Biochemist: The target is a CHC2-type zinc finger domain-containing protein, and the binder is an antibody Fv.

Target sequence: MRAYQFMEHNILVTISEYLNLTKRKKNYFGLCPFHYDKTPSFAVYPDRNMFHCFGCGAEGDSNDFIEKLCLLAWVRLRHTA

Starting design: VH: QVQLQQWGAGLLKPSETLSLTCGVYGERLIKDSWSWVRQPPGKRLEWIGEIRNFGLADYHPSLKSRVTISLDMSKNQFSLNLTSVTAADTAVYFCARSVNFLPDYPAPWGQGTLVTVSS VL: DIQMTQSPSFVSASVGDRVTITCRASQGVSNYLAWYQQKPGKAPKLVIYAADNLHSGVPSRFSGSGSGTEFTLTISSLQPEDFATYYCQHYYDHSSFGQGTKLEIK

The predicted pose of the binder on its target:
């Protein structure tokens, strides 16, 4: 019998589709999509399945990331398509 | 394996709008930062601005009032608009993937477009 | 606005020479500093990023150093293909380039 695999929203997999990340030990860092800076202040914590930006304070799980990103894309990109 | 190709009109009159487009092949725009840089004949490179992610842009302060960089996600292209041109805007214009913090990351540039503004 | 000043403006050197080019920022730019090589009629090529990291495919005779306001690019043993113009770029607050250093064969 095929067990229904529990679908976990892996934050690293989700965020890596939209950002380039660099690994530092077990955590990952990149440029925040929600505010502009040149510092890779956007942290991804796979073991806690969450993100946190040290620059703007944005944080949450993979659902929060997608929600924020969709709103951002709606506002910023709808006029460029 | 990322490649950039650019196009647009190369001869303008004063007060016209410069419009250039850069096509990106082998990488999605959404994951990176993309810049425009120009070089007046015989002079230094001049950073115009960059755009990244979902439309976060940064512009050189001296050009900010006249410049717009835009994304077209459906065509995987980004563009430069520079309004109210003068002879001082005559330069070779390049698009490029912006330099960043990632190791072993390709940093391709477009082939360059000479834009001449008649005096 | 952060100004980048390179010295020297010109270097005349022979194959095999060691060449050092300096870039100075008017304000601190941390390690957000890149070096480029440009040949006539061509787009610039990235040599060094983040002050001291060699870009992929660049020969190991190139090295970068520095942080804050003073940076150097060193070519340890000059080769014929290294004759070009070199630019530094900060990407700390907006971005700007130095005026360039033209490296010519003696």
């Amino acid at each position: 019998m095929r067990a229904y695999q529990f679908m976990e929203h892996n934050i690293l997999v989700t965020i890596s589709e939209y950002l380039n990340l660099t690994k530092r030990k077990k955590n990952y860092f990149g440029l925040c999509p929600f505010h502009y800076d040149k510092t890779p202040s956007f942290a991804v914590y796979p073991d806690r399945n969450m993100f946190h930006c040290f620059g703007c304070g944005a944080e949450g799980d993979s659902n929060d990331f997608i929600e924020k990103l969709c709103l951002l894309a709606w506002v910023r990109l709808r006029h460029t398509a | 394996q990322v490649q950039l190709q650019q196009w647009g009109a190369g001869l303008l009159k004063p007060s016209e709008t410069l419009s250039l487009t850069c096509g990106v092949y082998g990488e999605r725009l959404i994951k990176d930062s993309w810049s425009w840089v120009r070089q007046p004949p015989g002079k230094r490179l001049e950073w115009i601005g960059e755009i990244r992610n979902f439309g976060l842009a940064d512009y050189h302060p001296s050009l900010k009032s006249r410049v717009t960089i835009s994304l077209d996600m459906s065509k995987n292209q980004f563009s430069l608009n520079l309004t109210s041109v003068t002879a001082a805007d005559t330069a070779v214009y390049f698009c490029a993937r912006s330099v960043n913090f990632l190791p072993d990351y390709p940093a391709p540039w477009g082939q360059g477009t000479l834009v001449t503004v008649s005096s | 606005d952060i100004q980048m000043t390179q010295s020297p403006s010109f270097v005349s050197a022979s194959v095999g020479d060691r060449v050092t080019i300096t870039c100075r920022a008017s304000q601190g730019v941390s390690n957000y500093l890149a070096w480029y090589q440009q040949k006539p009629g061509k787009a610039p090529k990235l040599v060094i990023y983040a002050a001291d990291n060699l870009h992929s495919g660049v020969p190991s005779r190139f090295s970068g150093s520095g942080s804050g306001t003073e940076f150097t690019l060193t070519i340890s043993s000059l080769q014929p293909e290294d004759f070009a113009t070199y630019y530094c770029q900060h990407y700390y607050d907006h971005s700007s380039f130095g005026q360039g250093t033209k490296l010519e064969i003696k």

With each chain numbered sequentially, how does the antibody sit?

Structural biologist: Mostly on the target's loops. Heavy E50, R52, L56 and D58, in CDR-H2, gather around target Y36, while heavy F54 rests against a helix at L69, L72 and A73. CDR-H1 meets the target from S16 to N20, and heavy F101, in CDR-H3, lies across target T22, G30, L31 and P40. Light Y32 and H94 reach target K38. Every structure and outcome here is a computed prediction, not a laboratory measurement.

Biochemist: That design is our first template. Does the light S95D variant lose affinity?

Structural biologist: No, it is predicted to gain affinity. The serine, in CDR-L3, has no lasting contact, whereas aspartate forms a salt bridge with target K38. Heavy E50 now pairs with K38 too, so surrounding that lysine with negative charge probably outweighs losing the hydrogen bond from heavy D58 to target Y36. This becomes the template.

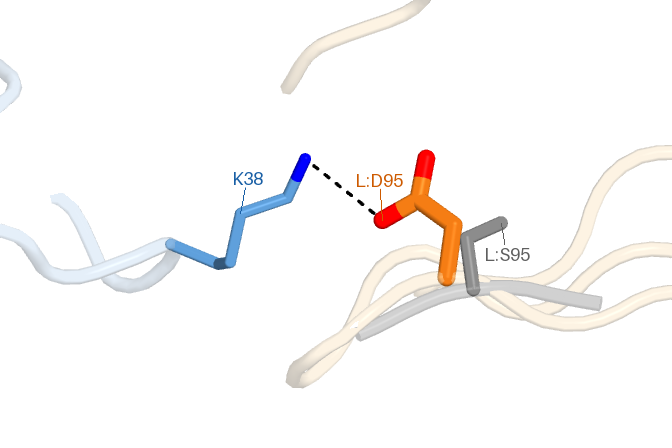
Light S95D beside target K38, with the old side chain in gray, the new one in orange and target residues in blue. Here and below, any dashes link polar atoms that lie close in one sampled model; the text counts only contacts that most of the models share.

Biochemist: What happens to binding if we go with heavy L56W, heavy D58N and light Y32D?

Structural biologist: Predicted binding is roughly unchanged, so the template stays. Tryptophan keeps leucine's contacts with target H35, Y36 and R76, adds F34 and hydrogen-bonds to the P33 backbone. Asparagine gains a hydrogen bond to Y36, while the light-chain aspartate loses tyrosine's faint contact around target K38. Gains and losses may be cancelling.

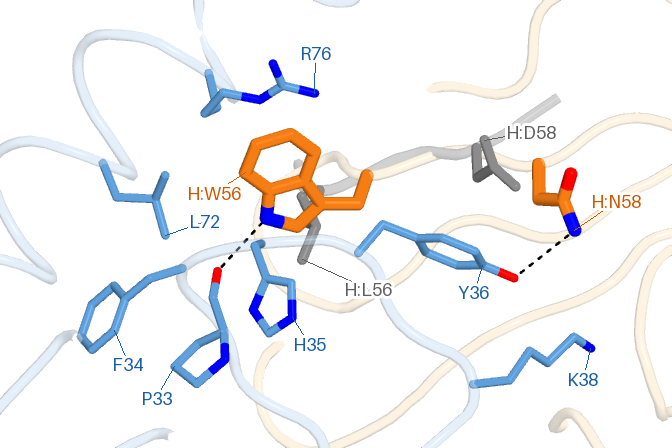
Heavy L56W and D58N with target P33 to Y36, K38, L72 and R76.

Biochemist: Is binding gained or reduced with heavy G55F, heavy L56H and light Y91R?

Structural biologist: Reduced, in the prediction. The pose shifts: phenylalanine takes over the target's P33 to Y36 stretch, and histidine only grazes R76. The arginine puts positive charge beside target K38, and heavy E50 loses its salt bridge there. Repulsion is plausible, but no single change can be blamed.

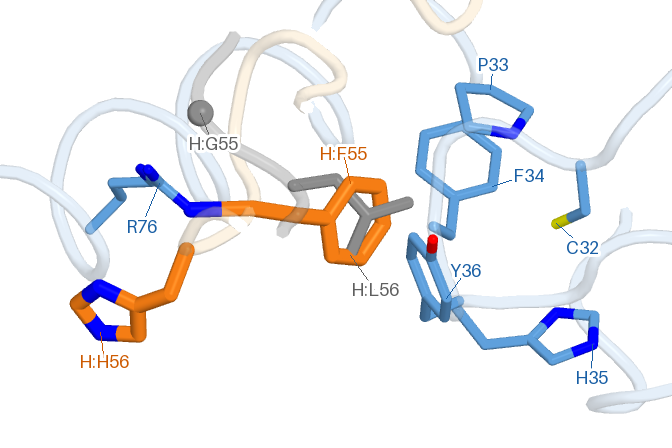
Heavy G55F and L56H with target C32 to Y36 and R76.

Biochemist: Were the binder to carry heavy L56Y, how would it fare against the template?

Structural biologist: Likely worse. Tyrosine packs against target H35, Y36 and R76 as leucine does, and adds a hydrogen bond to the Y36 backbone. Those contacts don't explain the drop, though a flat ring may fit less comfortably.

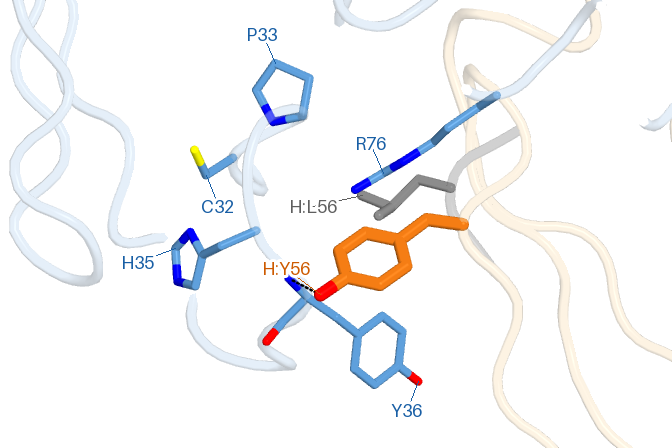
Heavy L56Y among target P33, H35, Y36 and R76.

Biochemist: Does heavy E50Q cost affinity?

Structural biologist: Yes, the predicted loss is large. Glutamine still hydrogen-bonds to target Y36, but loses the packing against it and the salt bridge to K38. The two side chains are nearly the same shape, which points to the negative charge as what matters.

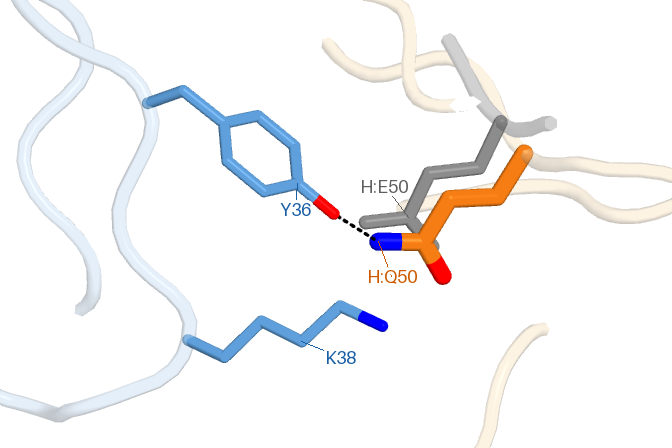
Heavy E50Q with target Y36 and K38.

Biochemist: What happens with heavy D58F?

Structural biologist: Modelled binding gets weaker. Both residues lie against target Y36, so the ring brings no new partner. Perhaps this edge of the site prefers something small and polar.

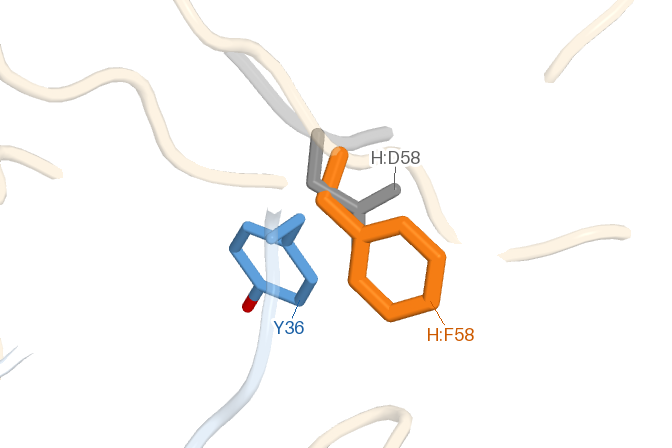
Heavy D58F next to target Y36.

Biochemist: Is binding gained or reduced with heavy G55D?

Structural biologist: Neither, by prediction, and we keep the template. Aspartate might seem a natural partner for target R76, but like glycine it only brushes the arginine, and no salt bridge forms.

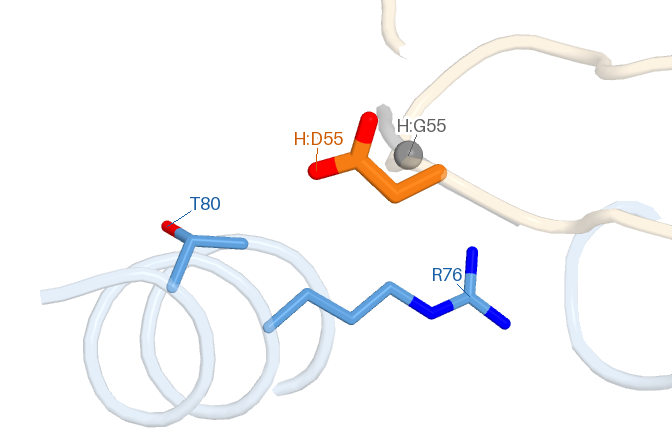
Heavy G55D near target R76 and T80.

Biochemist: How would a binder carrying light D93R fare?

Structural biologist: Likely better than the template, which it replaces. The aspartate, in CDR-L3, only skims target K38, and the arginine makes no consistent target contact, so the contacts leave the gain unexplained. Evidently not every acid near K38 is useful.

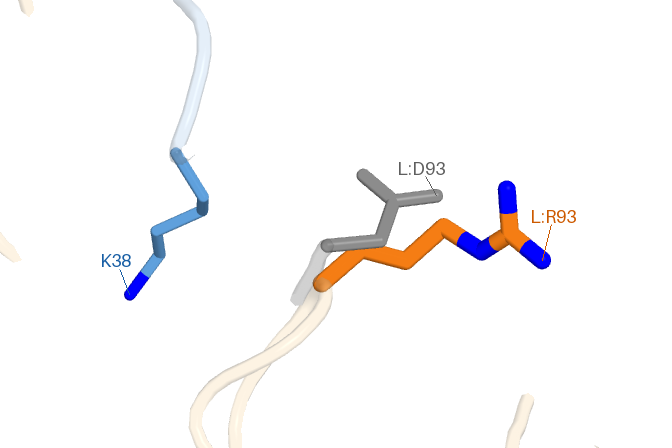
Light D93R with target K38.

Biochemist: Does heavy D58N on its own lose affinity?

Structural biologist: No, predicted affinity is preserved. Asparagine keeps the packing on target Y36 and adds a hydrogen bond, while heavy R52 ends up near the like charge of target K38. Position 58 apparently can do without its charge, but the template stays as it is.

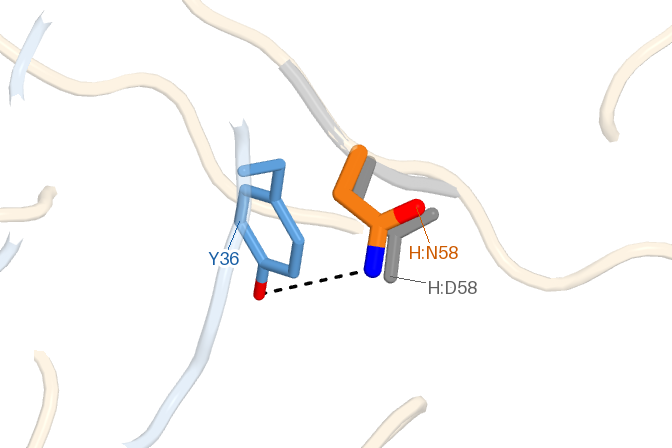
Heavy D58N against target Y36.

Biochemist: What happens if we go with heavy F54W?

Structural biologist: Binding is expected to weaken. In the template, phenylalanine nestles among target Y18, L69 and A73. Tryptophan keeps Y18 and L69 but trades A73 for P33, suggesting that the larger ring sits less well against the helix.

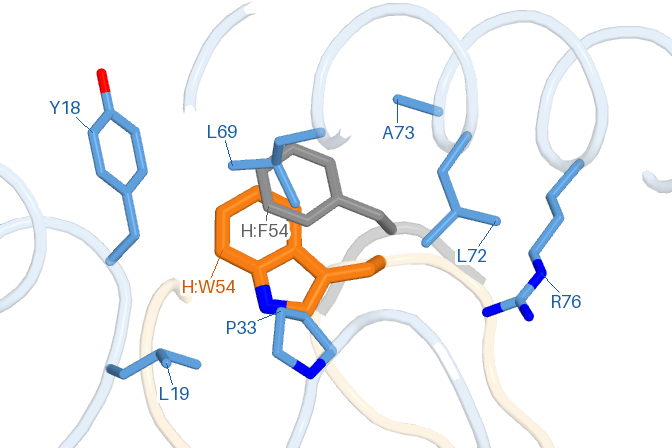
Heavy F54W among target Y18, P33, L69, A73 and their neighbors.

Biochemist: Is binding gained or reduced with heavy P106M?

Structural biologist: Neither, as modelled, so it isn't kept. This CDR-H3 position makes no regular target contact with either residue. The interface does rearrange: heavy N53 moves its hydrogen bonding from target Y18 to R76, heavy M73 reaches target L77, and heavy N100 meets target L31, while heavy R52 stops packing on target Y36.

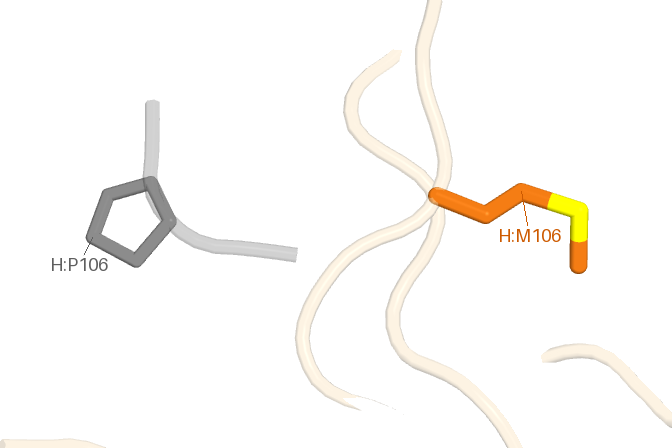
Heavy P106M, with the old binder laid onto the new pose and no target residue close enough to draw.

Biochemist: Were the binder to carry heavy P103R, how would it compare?

Structural biologist: Likely far worse. Proline only grazes target T22, whereas arginine packs and hydrogen-bonds with N20. But heavy F101 comes off target T22 and G30, and heavy L102 leaves N20. The proline may be holding CDR-H3 in shape for its neighbors.

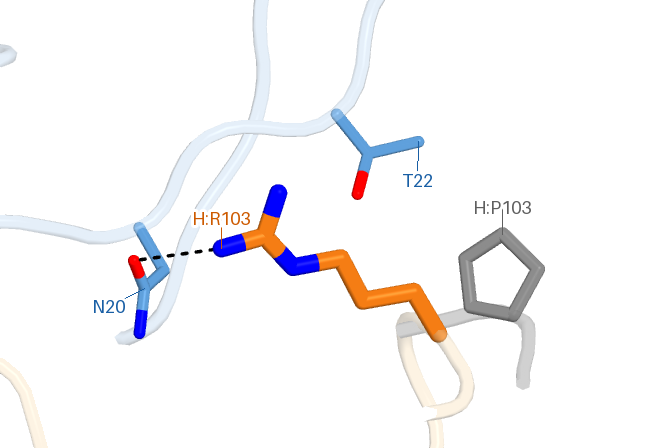
Heavy P103R with target N20 and T22.

Biochemist: Does the heavy L56R variant lose affinity?

Structural biologist: Yes, a great deal in the prediction. Leucine tucks against target H35, Y36 and R76, but with arginine the antibody has no reliable placement. Repulsion from R76 is a reasonable guess, though there are no trustworthy contacts to confirm it.

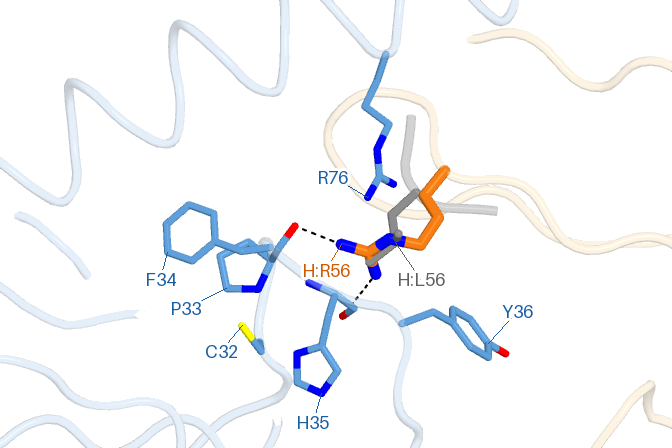
Heavy L56R with target C32 to Y36 and R76.

Biochemist: And what happens with heavy L56F?

Structural biologist: Computed binding gets weaker. The ring adds target F34 and L72 to leucine's partners, but heavy E50 no longer packs on target Y36. As with tyrosine, extra contacts don't make a better fit.

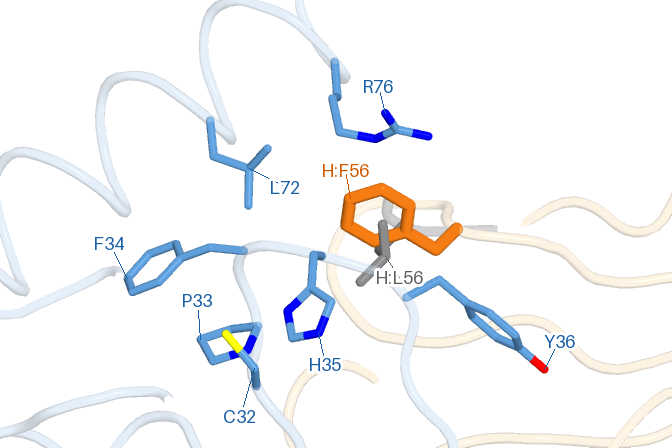
Heavy L56F with target C32 to Y36, L72 and R76.

Biochemist: Is binding gained or reduced with heavy A57T, V99A and L102D together?

Structural biologist: Sharply reduced, according to the prediction. Position 57 only brushes target Y36 either way, and position 99 stays out of contact. Aspartate at 102 loses leucine's packing on target N20, and heavy F101 slips off target T22 and G30. Putting charge in that hydrophobic stretch is a suspect, but this round can't isolate it.

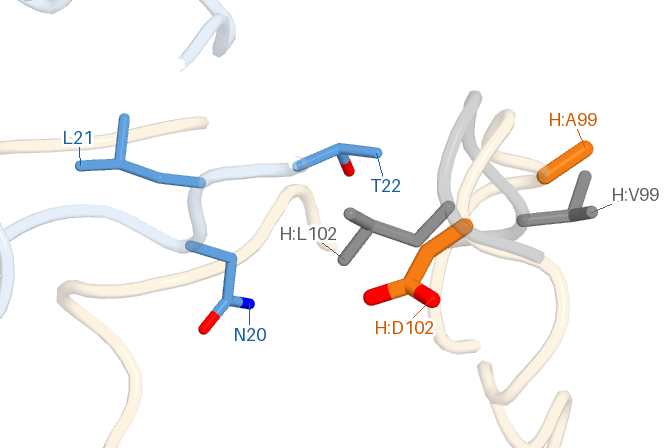
Heavy L102D and V99A with target N20, L21 and T22.

Biochemist: How would heavy L56S fare against the template?

Structural biologist: Likely much worse. Serine loses target H35 and hardly reaches Y36 and R76. It probably leaves empty the space that leucine's hydrophobic side chain fills.

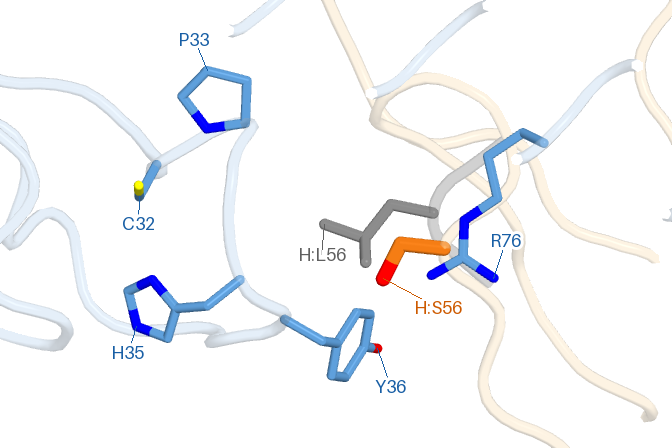
Heavy L56S among target P33, H35, Y36 and R76.

Biochemist: Does combining heavy D58N, F101L and P106M lose affinity?

Structural biologist: No, predicted affinity rises, and this becomes the template. Asparagine still packs on target Y36, and methionine stays out of contact. Leucine at 101 gives up phenylalanine's patch of target T22, G30, L31 and P40 for N20. Meanwhile heavy L102 leaves N20 and joins heavy N100 on target L31, and heavy N53 bonds through its backbone to target R76. D58N and P106M are each neutral alone, but F101L never appears alone, so the gain could come from it or from the combination.

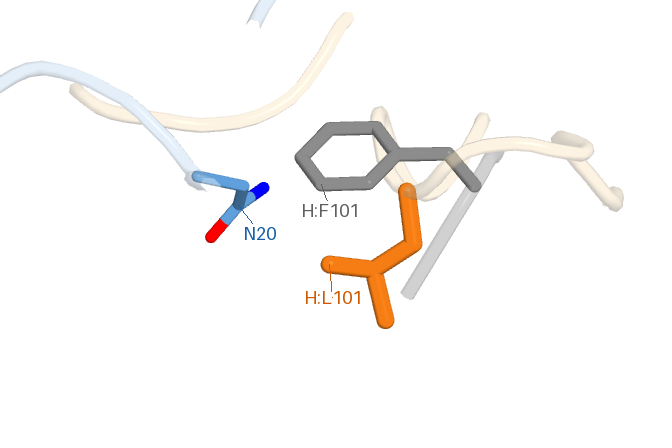
Heavy F101L by target N20, with the old binder laid onto the new pose.

Biochemist: What happens if we go with heavy D32S, N58D and N100L?

Structural biologist: Predicted binding gets far weaker, and no dependable pose emerges. In the template, heavy D32 hydrogen-bonds to target N20, while heavy N58 and N100 pack on target Y36 and L31. Disturbing these together may undo the new arrangement, but their shares can't be separated.

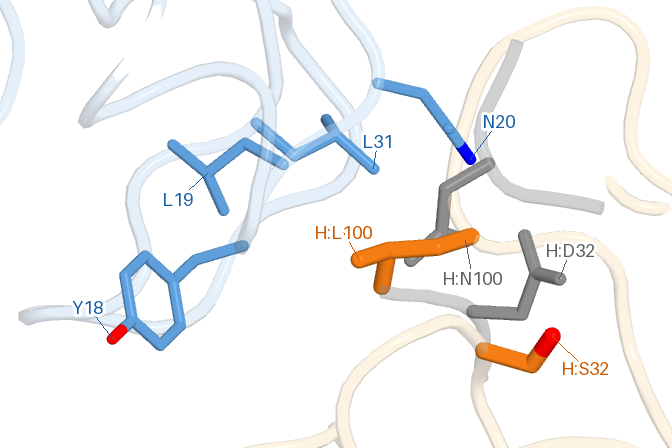
Heavy N100L and D32S with target Y18, L19, N20 and L31.

Biochemist: Which design comes out best overall?

Structural biologist: The one carrying light S95D and D93R with heavy D58N, F101L and P106M. It is predicted to bind far better than the start, with a confidently modelled interface.

Final design: VH: QVQLQQWGAGLLKPSETLSLTCGVYGERLIKDSWSWVRQPPGKRLEWIGEIRNFGLANYHPSLKSRVTISLDMSKNQFSLNLTSVTAADTAVYFCARSVNLLPDYMAPWGQGTLVTVSS VL: DIQMTQSPSFVSASVGDRVTITCRASQGVSNYLAWYQQKPGKAPKLVIYAADNLHSGVPSRFSGSGSGTEFTLTISSLQPEDFATYYCQHYYRHDSFGQGTKLEIK

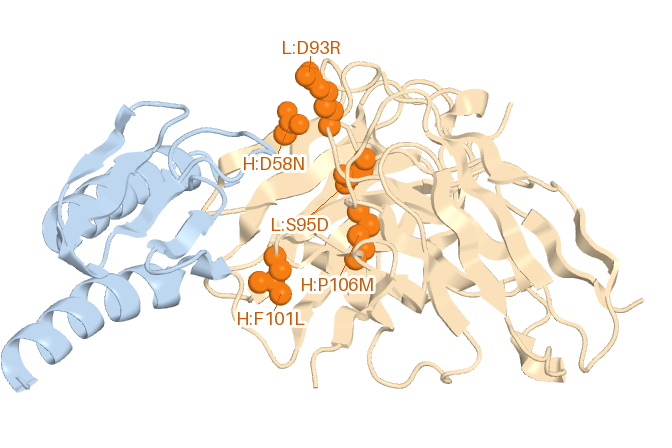
The whole final complex, with the target in pale blue, the binder in pale orange and side chains that differ from the start as orange spheres.

Biochemist: So what does this target want from a binder?

Structural biologist: The predictions favor acids that actually pair with target K38: glutamate at heavy 50, which also holds target Y36, and aspartate at light 95. Light 93 does better as arginine, for reasons the contacts don't reveal.

At heavy 56, against target H35, Y36 and R76, they favor leucine. Serine and arginine are strongly disfavored, phenylalanine and tyrosine also lose ground, and tryptophan breaks even in a round with other changes. Heavy 54 suits phenylalanine against the target's Y18, L69 and A73, and heavy 58 suits a small polar residue beside Y36.

Around target N20, L31 and P40, the best model uses heavy D32, N100, L101 and L102, with proline kept at heavy 103, though the evidence for all but the proline comes from combined changes.

Avoid neutralizing heavy E50 or enlarging heavy F54, and be wary of charge at heavy 102 or 103 and of positive charge directly against target K38 or R76. Added bulk or a new hydrogen bond is not enough, since several variants gain contacts and still lose predicted affinity.